Redesigning a minibinder against an Anaerobranca nicotianamine synthase protein

A helix-borne phenylalanine, set among leucines and other aromatic residues, marks the site of interest on a nicotianamine synthase protein from Anaerobranca. A 66-residue minibinder is modelled with its first and third helices meeting over this ring. All structures and outcomes here are computed, and none has been checked by experiment.

Target sequence, possibly a single domain of the protein: MDFWDICKTTNFFEKILVKVPLFSILYLLFYKKAVETEWEFAGLLTEDKVLFIGGGAIPYSAIILSNKVKHITVIDNDKKSVNLAKKIINYFRINNITINYENGQYVNPKDYDVIFLPLQAQPKNKILANIKSHCHENTKILMRIPKKAFTKFYTPIKDLAIKNYKEKAVNQLTYNKIIMFYPGDIKNE

Starting binder sequence: DDETLVELLIEFAEAINNGASKEKIKSIASRIIKKAKEEDDGDDEEVKLLIDHVRYFVFLSLIANE

Predicted structure:
């Protein structure tokens, strides 16, 4: 029985809520369907090793995916975010998530099957250059694309050098699309 | 109606994700805030954080629908 099955039973859910901050659970409730759509779209496997670049203080995507893949590494270049994310993972008692203080421009991306770029992964052009230079050609790269109302806060996709990609509508508050591509689809420059 | 805070949080997330009216989203948010304050037994910080994040999601939902 996974966390979400348990959350549907009022008695057990109340016991978990006493121990876990309610605001973090709000994020999981809010994003669960979208993250599962992304999981299905990308065809993630139970043996996959996933890297999240820029997971933030509330790593809700990693938590939702944790029972669907082998291991998840979340990195963030903000120390406060890393420290809070570690505490949240401990509250959920998840054993296959590692949270590291690292910069996406310089992290070694080589040994991952999937690299996940949420909206706040910045600077995207330098992160993509790192991936192009070091990843195996079959690594799946997933990138969330912000809604028009939020594009001023993030690097526009038109400014990124990506030749080809698949896309899926997701319909979330801040983003409406996820794209998938491979290191060979990243242009030189 | 004697709904739990958990039921309200689920209702809130579903309303936003299904594109409910701003009036319905605000109504559910108000019920969450009221219920959270009623159940506060001296740990105001967690209640304050929950309320702040509920208000943040309301704000985002209003922007997203412009």
């Amino acid at each position: 029985m996974d966390f979400w099955d348990i959350c549907k039973t009022t008695n057990f859910f109340e016991k978990i809520l006493v121990k876990v901050p309610l605001f973090s659970i709000l994020y999981l409730l809010f994003y669960k369907k979208a993250v599962e759509t992304e999981w299905e779209f990308a065809g993630l496997l139970t043996e996959d090793k996933v890297l999240f670049i820029g997971g933030g203080a509330i790593p809700y995507s990693a938590i939702i995916l944790s029972n669907k893949v082998k291991h998840i590494t979340v990195i963030d270049n903000d120390k406060k975010s890393v420290n809070l994310a570690k505490k949240i993972i401990n509250y959920f008692r998840i054993n296959n998530i590692t949270i590291n203080y690292e910069n996406g421009q310089y992290v070694n991306p080589k040994d991952y099957d999937v690299i996940f770029l949420p909206l706040q992964a910045q600077p995207k052009n330098k992160i993509l250059a790192n991936i192009k230079s070091h990843c195996h050609e079959n690594t799946k790269i997933l990138m969330r694309i912000p809604k028009k109302a939020f594009t001023k806060f993030y690097t526009p996709i038109k400014d990124l050098a990506i030749k080809n990609y698949k896309e899926k509508a997701v319909n979330q508050l801040t983003y409406n699309k996820i794209i998938m591509f491979y290191p060979g689809d990243i242009k030189n420059e | 109606d004697d709904e739990t805070l958990v039921e309200l949080l689920i209702e809130f997330a579903e309303a936003i994700n299904n594109g409910a009216s701003k009036e319905k989203i605000k109504s559910i948010a108000s019920r969450i805030i009221k219920k959270a304050k009623e159940e506060d037994d001296g740990d105001d910080e967690e209640v304050k954080l929950l309320i702040d994040h509920v208000r943040y999601f309301v704000f985002l939902s209003l922007i997203a629908n412009e």

The phenylalanine is target F30, part of a largely nonpolar helical stretch that includes L22, F23, L26, Y27 and L29. The starting binder also reaches target F150 and L173. Each round alters the current lead, initially the starting design. Changes always refer to the binder, and target residues are labelled as such.

Round 1 tests E46→Q/L49→I/L60→Y, and computed binding goes down. In the current lead, E46 grazes target V20 and P21, L49 rests on target F23, and L60 lies against target F150, L173 and T174. The variant cannot be placed reliably. A bulky tyrosine may fit poorly at position 60, but the loss belongs to all three changes together, and none is kept.

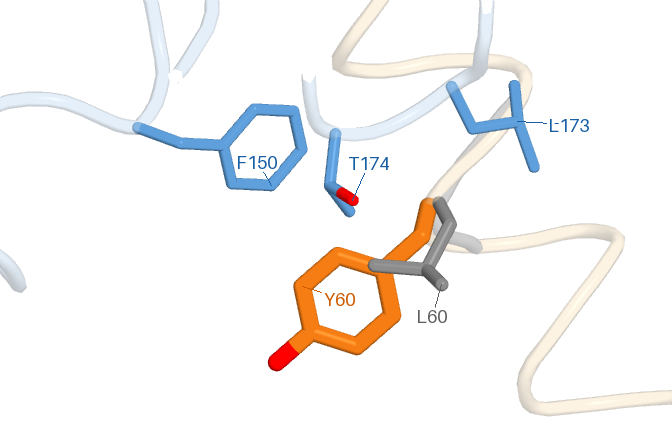
L60→Y overlaid on the earlier pose near target F150, L173 and T174, with the old side chain gray, the new one orange and target residues blue. In every panel, a dashed line is a polar contact in that particular model; some don't hold up in repeat predictions, and the text doesn't count them.

For I10→V/F57→A/L60→I, in round 2, the predicted effect is strongly negative. I10 normally touches target L29, while F57 spans target L26, Y27, F30 and Y31. Alanine removes that whole ring, plausibly leaving a hollow in the middle of the interface, although no dependable pose shows this. The current lead stays.

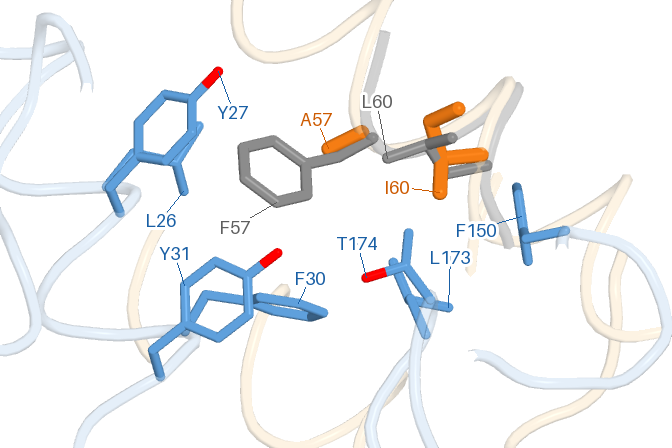
F57→A/L60→I overlaid on the earlier pose, with target L26, Y27, F30, Y31, F150, L173 and T174.

Round 3 introduces H53→Y/F57→M, which lowers computed binding. H53 in the third helix lies against target F23 and Y27 and hydrogen-bonds to the latter. The longer tyrosine may miss that bond, and flexible methionine lacks the flat face of F57. With the pose uncertain, both remain inferences, and the pair is dropped.

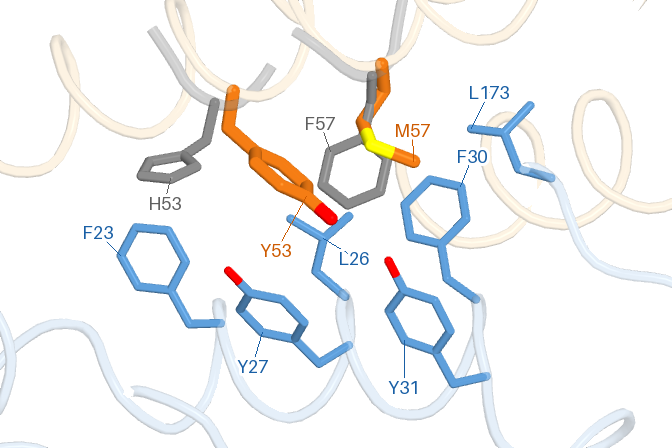
H53→Y/F57→M among target F23, L26, Y27, F30, Y31 and L173.

With A13→M/L60→Y in round 4, computed binding falls steeply. The methyl group of A13 sits against target L29 and F30, where there may be little room for methionine. L60→Y has now appeared in two discarded variants without a trustworthy pose, though never on its own.

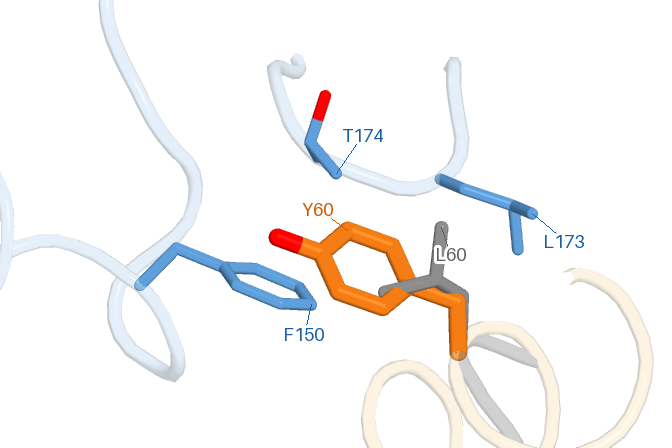
L60→Y overlaid on the earlier pose, beside target F150, L173 and T174.

Round 5 brings E3→P/N17→Q, and the predicted effect is neutral. Position 3 makes no lasting target contact either way. Like asparagine, Q17 lies on target F30 and hydrogen-bonds to its backbone, and it adds a bond to the backbone of target L29. Binder E46 settles on target P21, while binder I16 loses target L173. These shifts may offset each other, and the current lead is retained.

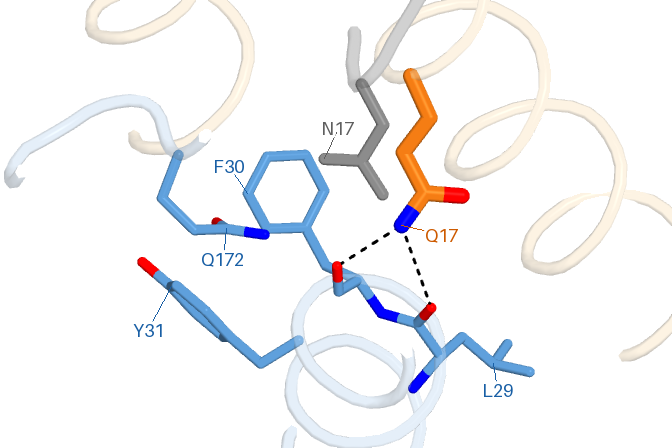
N17→Q with target L29, F30, Y31 and Q172.

D2→F/L49→P follows in round 6, with a positive predicted effect. D2, in the N-terminal loop, has no stable partner, whereas F2 brushes target L17 and L22. P49 keeps the contact that leucine made with target F23. Replacing a charge with a ring may suit this oily edge, but such small contact differences do not fully explain the gain. The variant becomes the current lead.

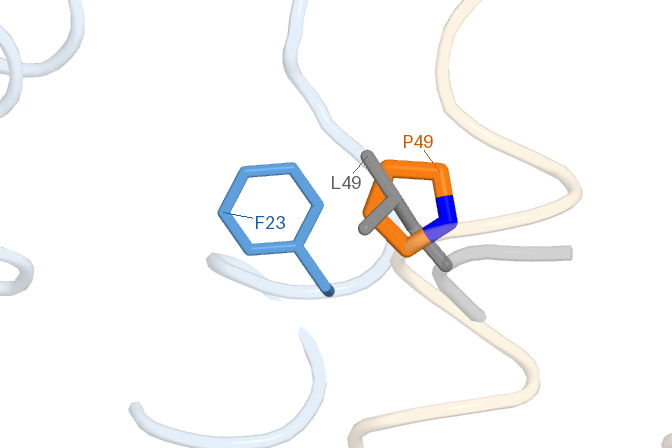
L49→P beside target F23.

Round 7 combines L9→M/I10→E/D40→Y, and computed binding goes up. L9 only skims target L22, L26 and L29, but M9 packs against L26. E10 keeps target L29 and adds target W4, while the loop residue Y40 reaches target L22, which aspartate did not. Elsewhere, binder E14 forms a salt bridge with target K33, and binder N17 gains target Q172 and a hydrogen bond to the backbone of target L173. Contacts with target Y31 and T174 lapse. Better coverage of the leucines probably helps, and all three changes carry forward.

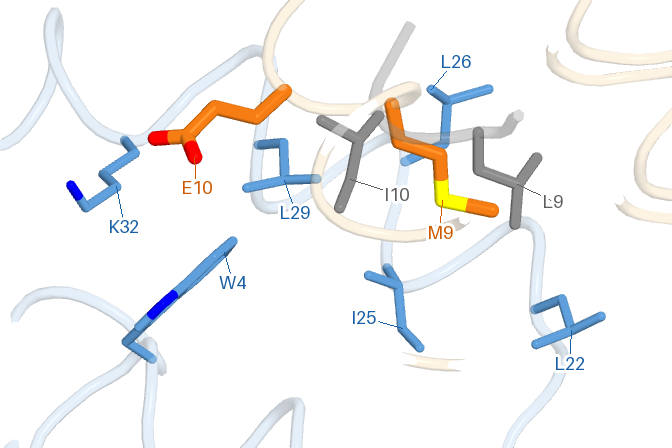
L9→M/I10→E with target W4, L22, I25, L26, L29 and K32.

In round 8, E14→L/L50→I sends computed binding sharply down. Uncharged L14 gives up the salt bridge to target K33. I50 holds target L22 but loses the contact leucine had with target F23. Binder F12 also leaves target L26, and binder N17 loses its recent gains, although binder L60 recovers target T174. The lost charge pair and the altered branching could both contribute, and neither change is adopted.

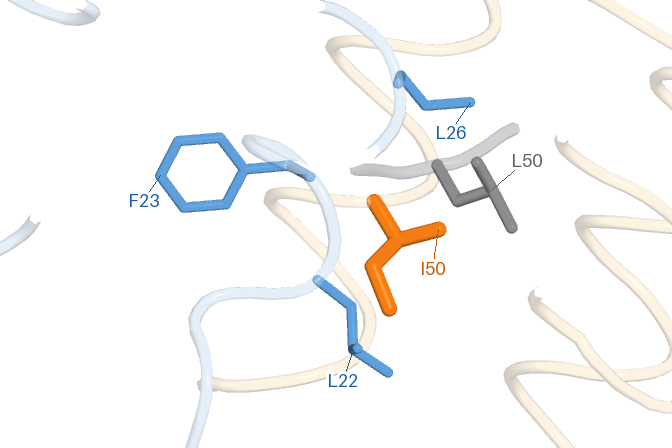
L50→I near target L22, F23 and L26.

Round 9 tries F57→V/A64→W; the predicted effect is heavily negative. F57 now covers target L26, Y27, F30 and L173, and A64 sits against target F150. No reliable pose emerges. Valine, like alanine and methionine before it, probably cannot replace the aromatic surface, and tryptophan may crowd the end of the helix. The current lead stands.

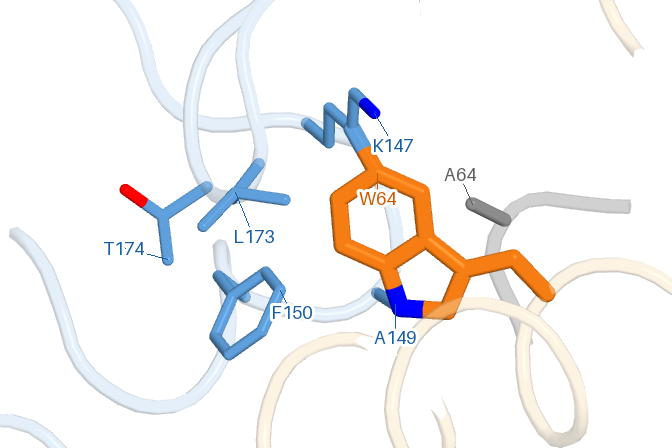
A64→W with target K147, A149, F150, L173 and T174.

After Y40→F/L50→H in round 10, computed binding drops a long way. Both original residues touch target L22, and L50 also meets target F23. Position 40 loses only a hydroxyl, so a polar imidazole on this nonpolar patch is the likelier culprit, but the variant's placement is too uncertain to confirm it. Both changes are set aside.

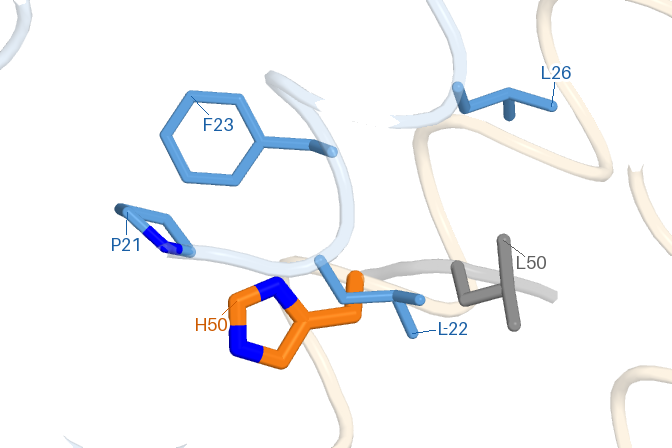
L50→H among target P21, L22, F23 and L26.

Round 11 pairs F12→K/L50→Y, for a large negative predicted effect. In the current lead, F12 lies on target L26 and F30, where lysine would bring a charge onto hydrocarbon. Tyrosine may be too large for the space L50 fills by target L22 and F23. This variant also lacks a credible pose and is discarded.

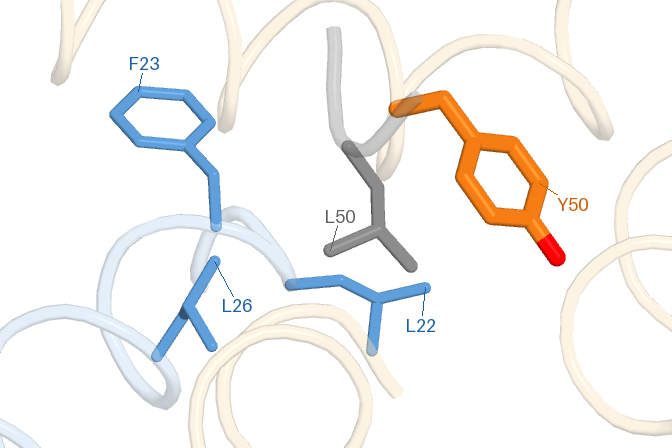
L50→Y overlaid on the earlier pose, with target L22, F23 and L26.

The changes in round 12 are F12→Y/I16→L, and computed binding declines greatly. F12 and I16 share target F30 from neighbouring turns of the first helix, and I16 also touches target L173. An added hydroxyl or a shifted branch might disturb tight packing, but the new contacts cannot be established. The current lead is unchanged.

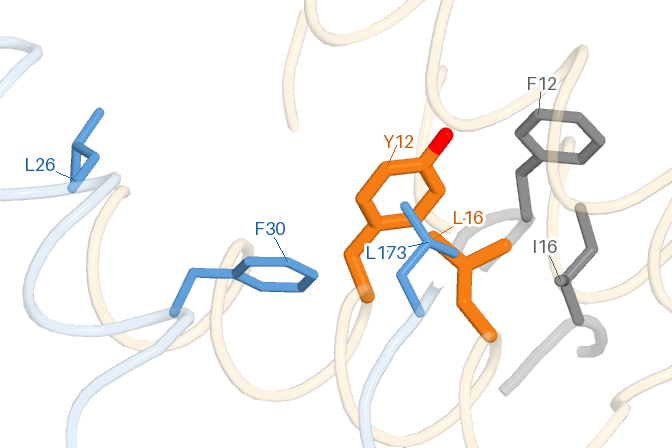
F12→Y/I16→L around target L26, F30 and L173.

Round 13 makes F2→I/L5→E, whose predicted effect is severely negative. F2 rests on target I25 in the current lead, while I2 finds no consistent partner. L5 grazes target L22, whereas E5 lies against the target's own F12, and the backbone of binder N17 gains a hydrogen bond to target N171. The N-terminus seems to shift, perhaps because a carboxylate suits the nonpolar edge poorly. The pair is not kept.

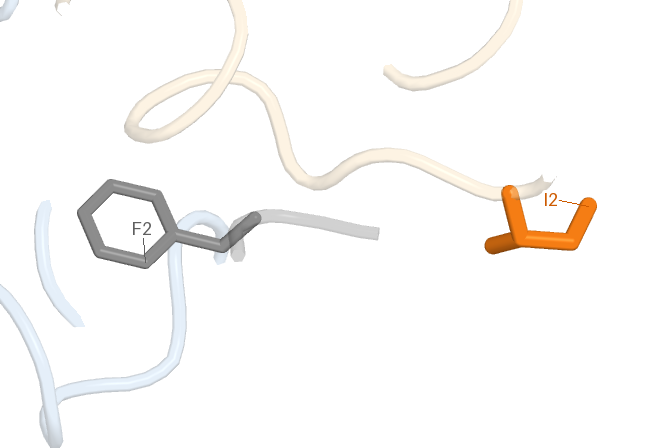
F2→I with the old binder overlaid on the new pose and no target residue close enough to draw.

E14→D/E46→Q, in round 14, raises computed binding. The shorter D14 preserves the salt bridge with target K33. E46 already touches target L22 and hydrogen-bonds to its backbone; Q46 does both, adds a bond to the backbone of target V20, and packs against target P21. Binder L5 also closes onto target L22. An amide can donate hydrogen bonds as well as accept them, which may suit this loop. Both changes enter the current lead, although E46→Q was part of the loss in round 1, with different companions.

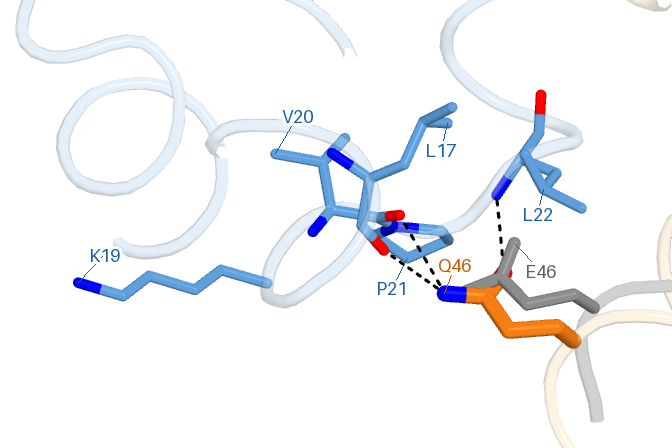
E46→Q beside target L17, K19, V20, P21 and L22.

Round 15 applies V6→L/I16→A/D44→P, and the predicted effect is positive. V6 lightly touches target L29, and L6 extends that light contact to target I25. A16 keeps target F30 but releases target L173, while position 44 stays clear of the target. Binder M9 gains target I25, and binder L60 picks up target F150. A smaller residue at 16 may let the helices settle, and proline may favor the start of the third helix. The three are carried forward together.

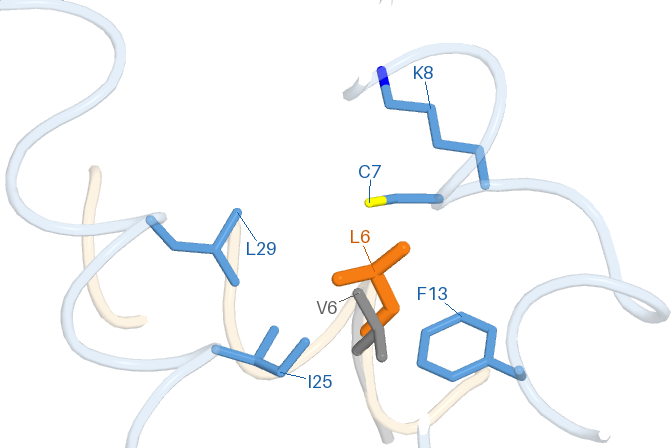
V6→L with target C7, K8, F13, I25 and L29.

Under N17→M/L50→S/S61→V in round 16, computed binding goes far down. N17 hydrogen-bonds to the backbones of target F30 and L173, which a methionine side chain cannot reproduce. Serine removes most of the nonpolar surface L50 offers target L22, and S61 only skirts target L173. No convincing pose is found, and the current lead remains.

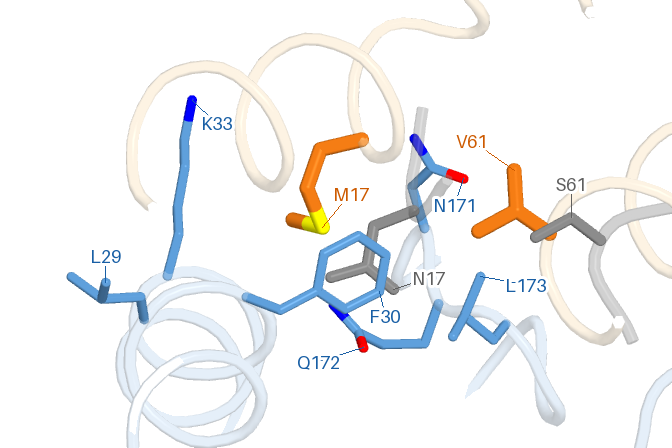
N17→M/S61→V with target L29, F30, K33, N171, Q172 and L173.

Round 17 examines A13→S/Y56→E/E66→Q, which leaves computed binding about level. S13 touches target L29 and F30 just as alanine does, consistent with a position that accepts small residues. Position 56 stays at the fringe of target Y27, and Q66 loses faint contacts with target K147 and N176. The changes are not adopted.

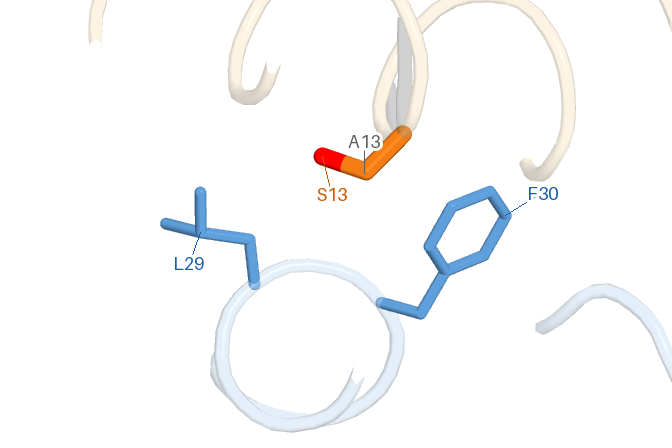
A13→S against target L29 and F30.

The best design is the one from round 15, with a confidently modelled interface and predicted binding far above that of the start. It carries D2→F/V6→L/L9→M/I10→E/E14→D/I16→A/D40→Y/D44→P/E46→Q/L49→P.

Final binder sequence: DFETLLELMEEFADAANNGASKEKIKSIASRIIKKAKEEYDGDPEQVKPLIDHVRYFVFLSLIANE

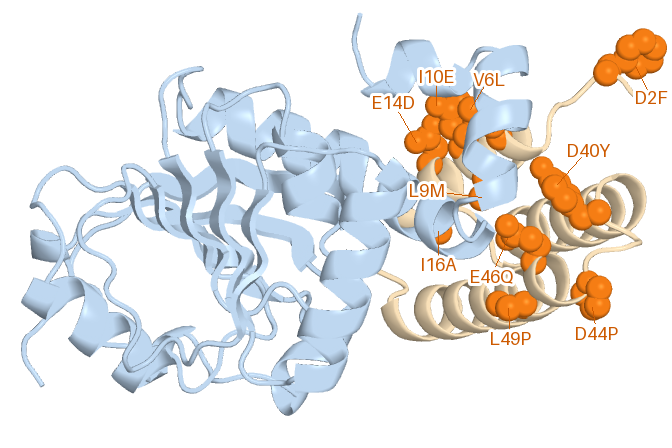
The final complex, with the target pale blue, the binder pale orange and side chains that differ from the start as orange spheres.

For this target, the predictions favor a closely fitted nonpolar center. Phenylalanines at binder positions 12 and 57 cover target L26 and F30, with small residues at 13 and 16 beside them and M9 across target I25, L26 and L29. Binder L5, Y40 and L50 surround target L22, P49 and H53 meet target F23, and L60, I63 and A64 cover target F150. Around this center, the models favor specific polar partners: an acid at 14 for target K33, amides at 17 and 46 for exposed target backbone, and histidine at 53 for target Y27.

Changes that accompany predicted losses include removing the ring at 57, replacing L50, L60 or F12, enlarging 13 or 64 substantially, putting a charge at 5, and making 14 or 17 nonpolar. Since every round changes several residues, these are cautions drawn from combinations, and no single change has an established effect.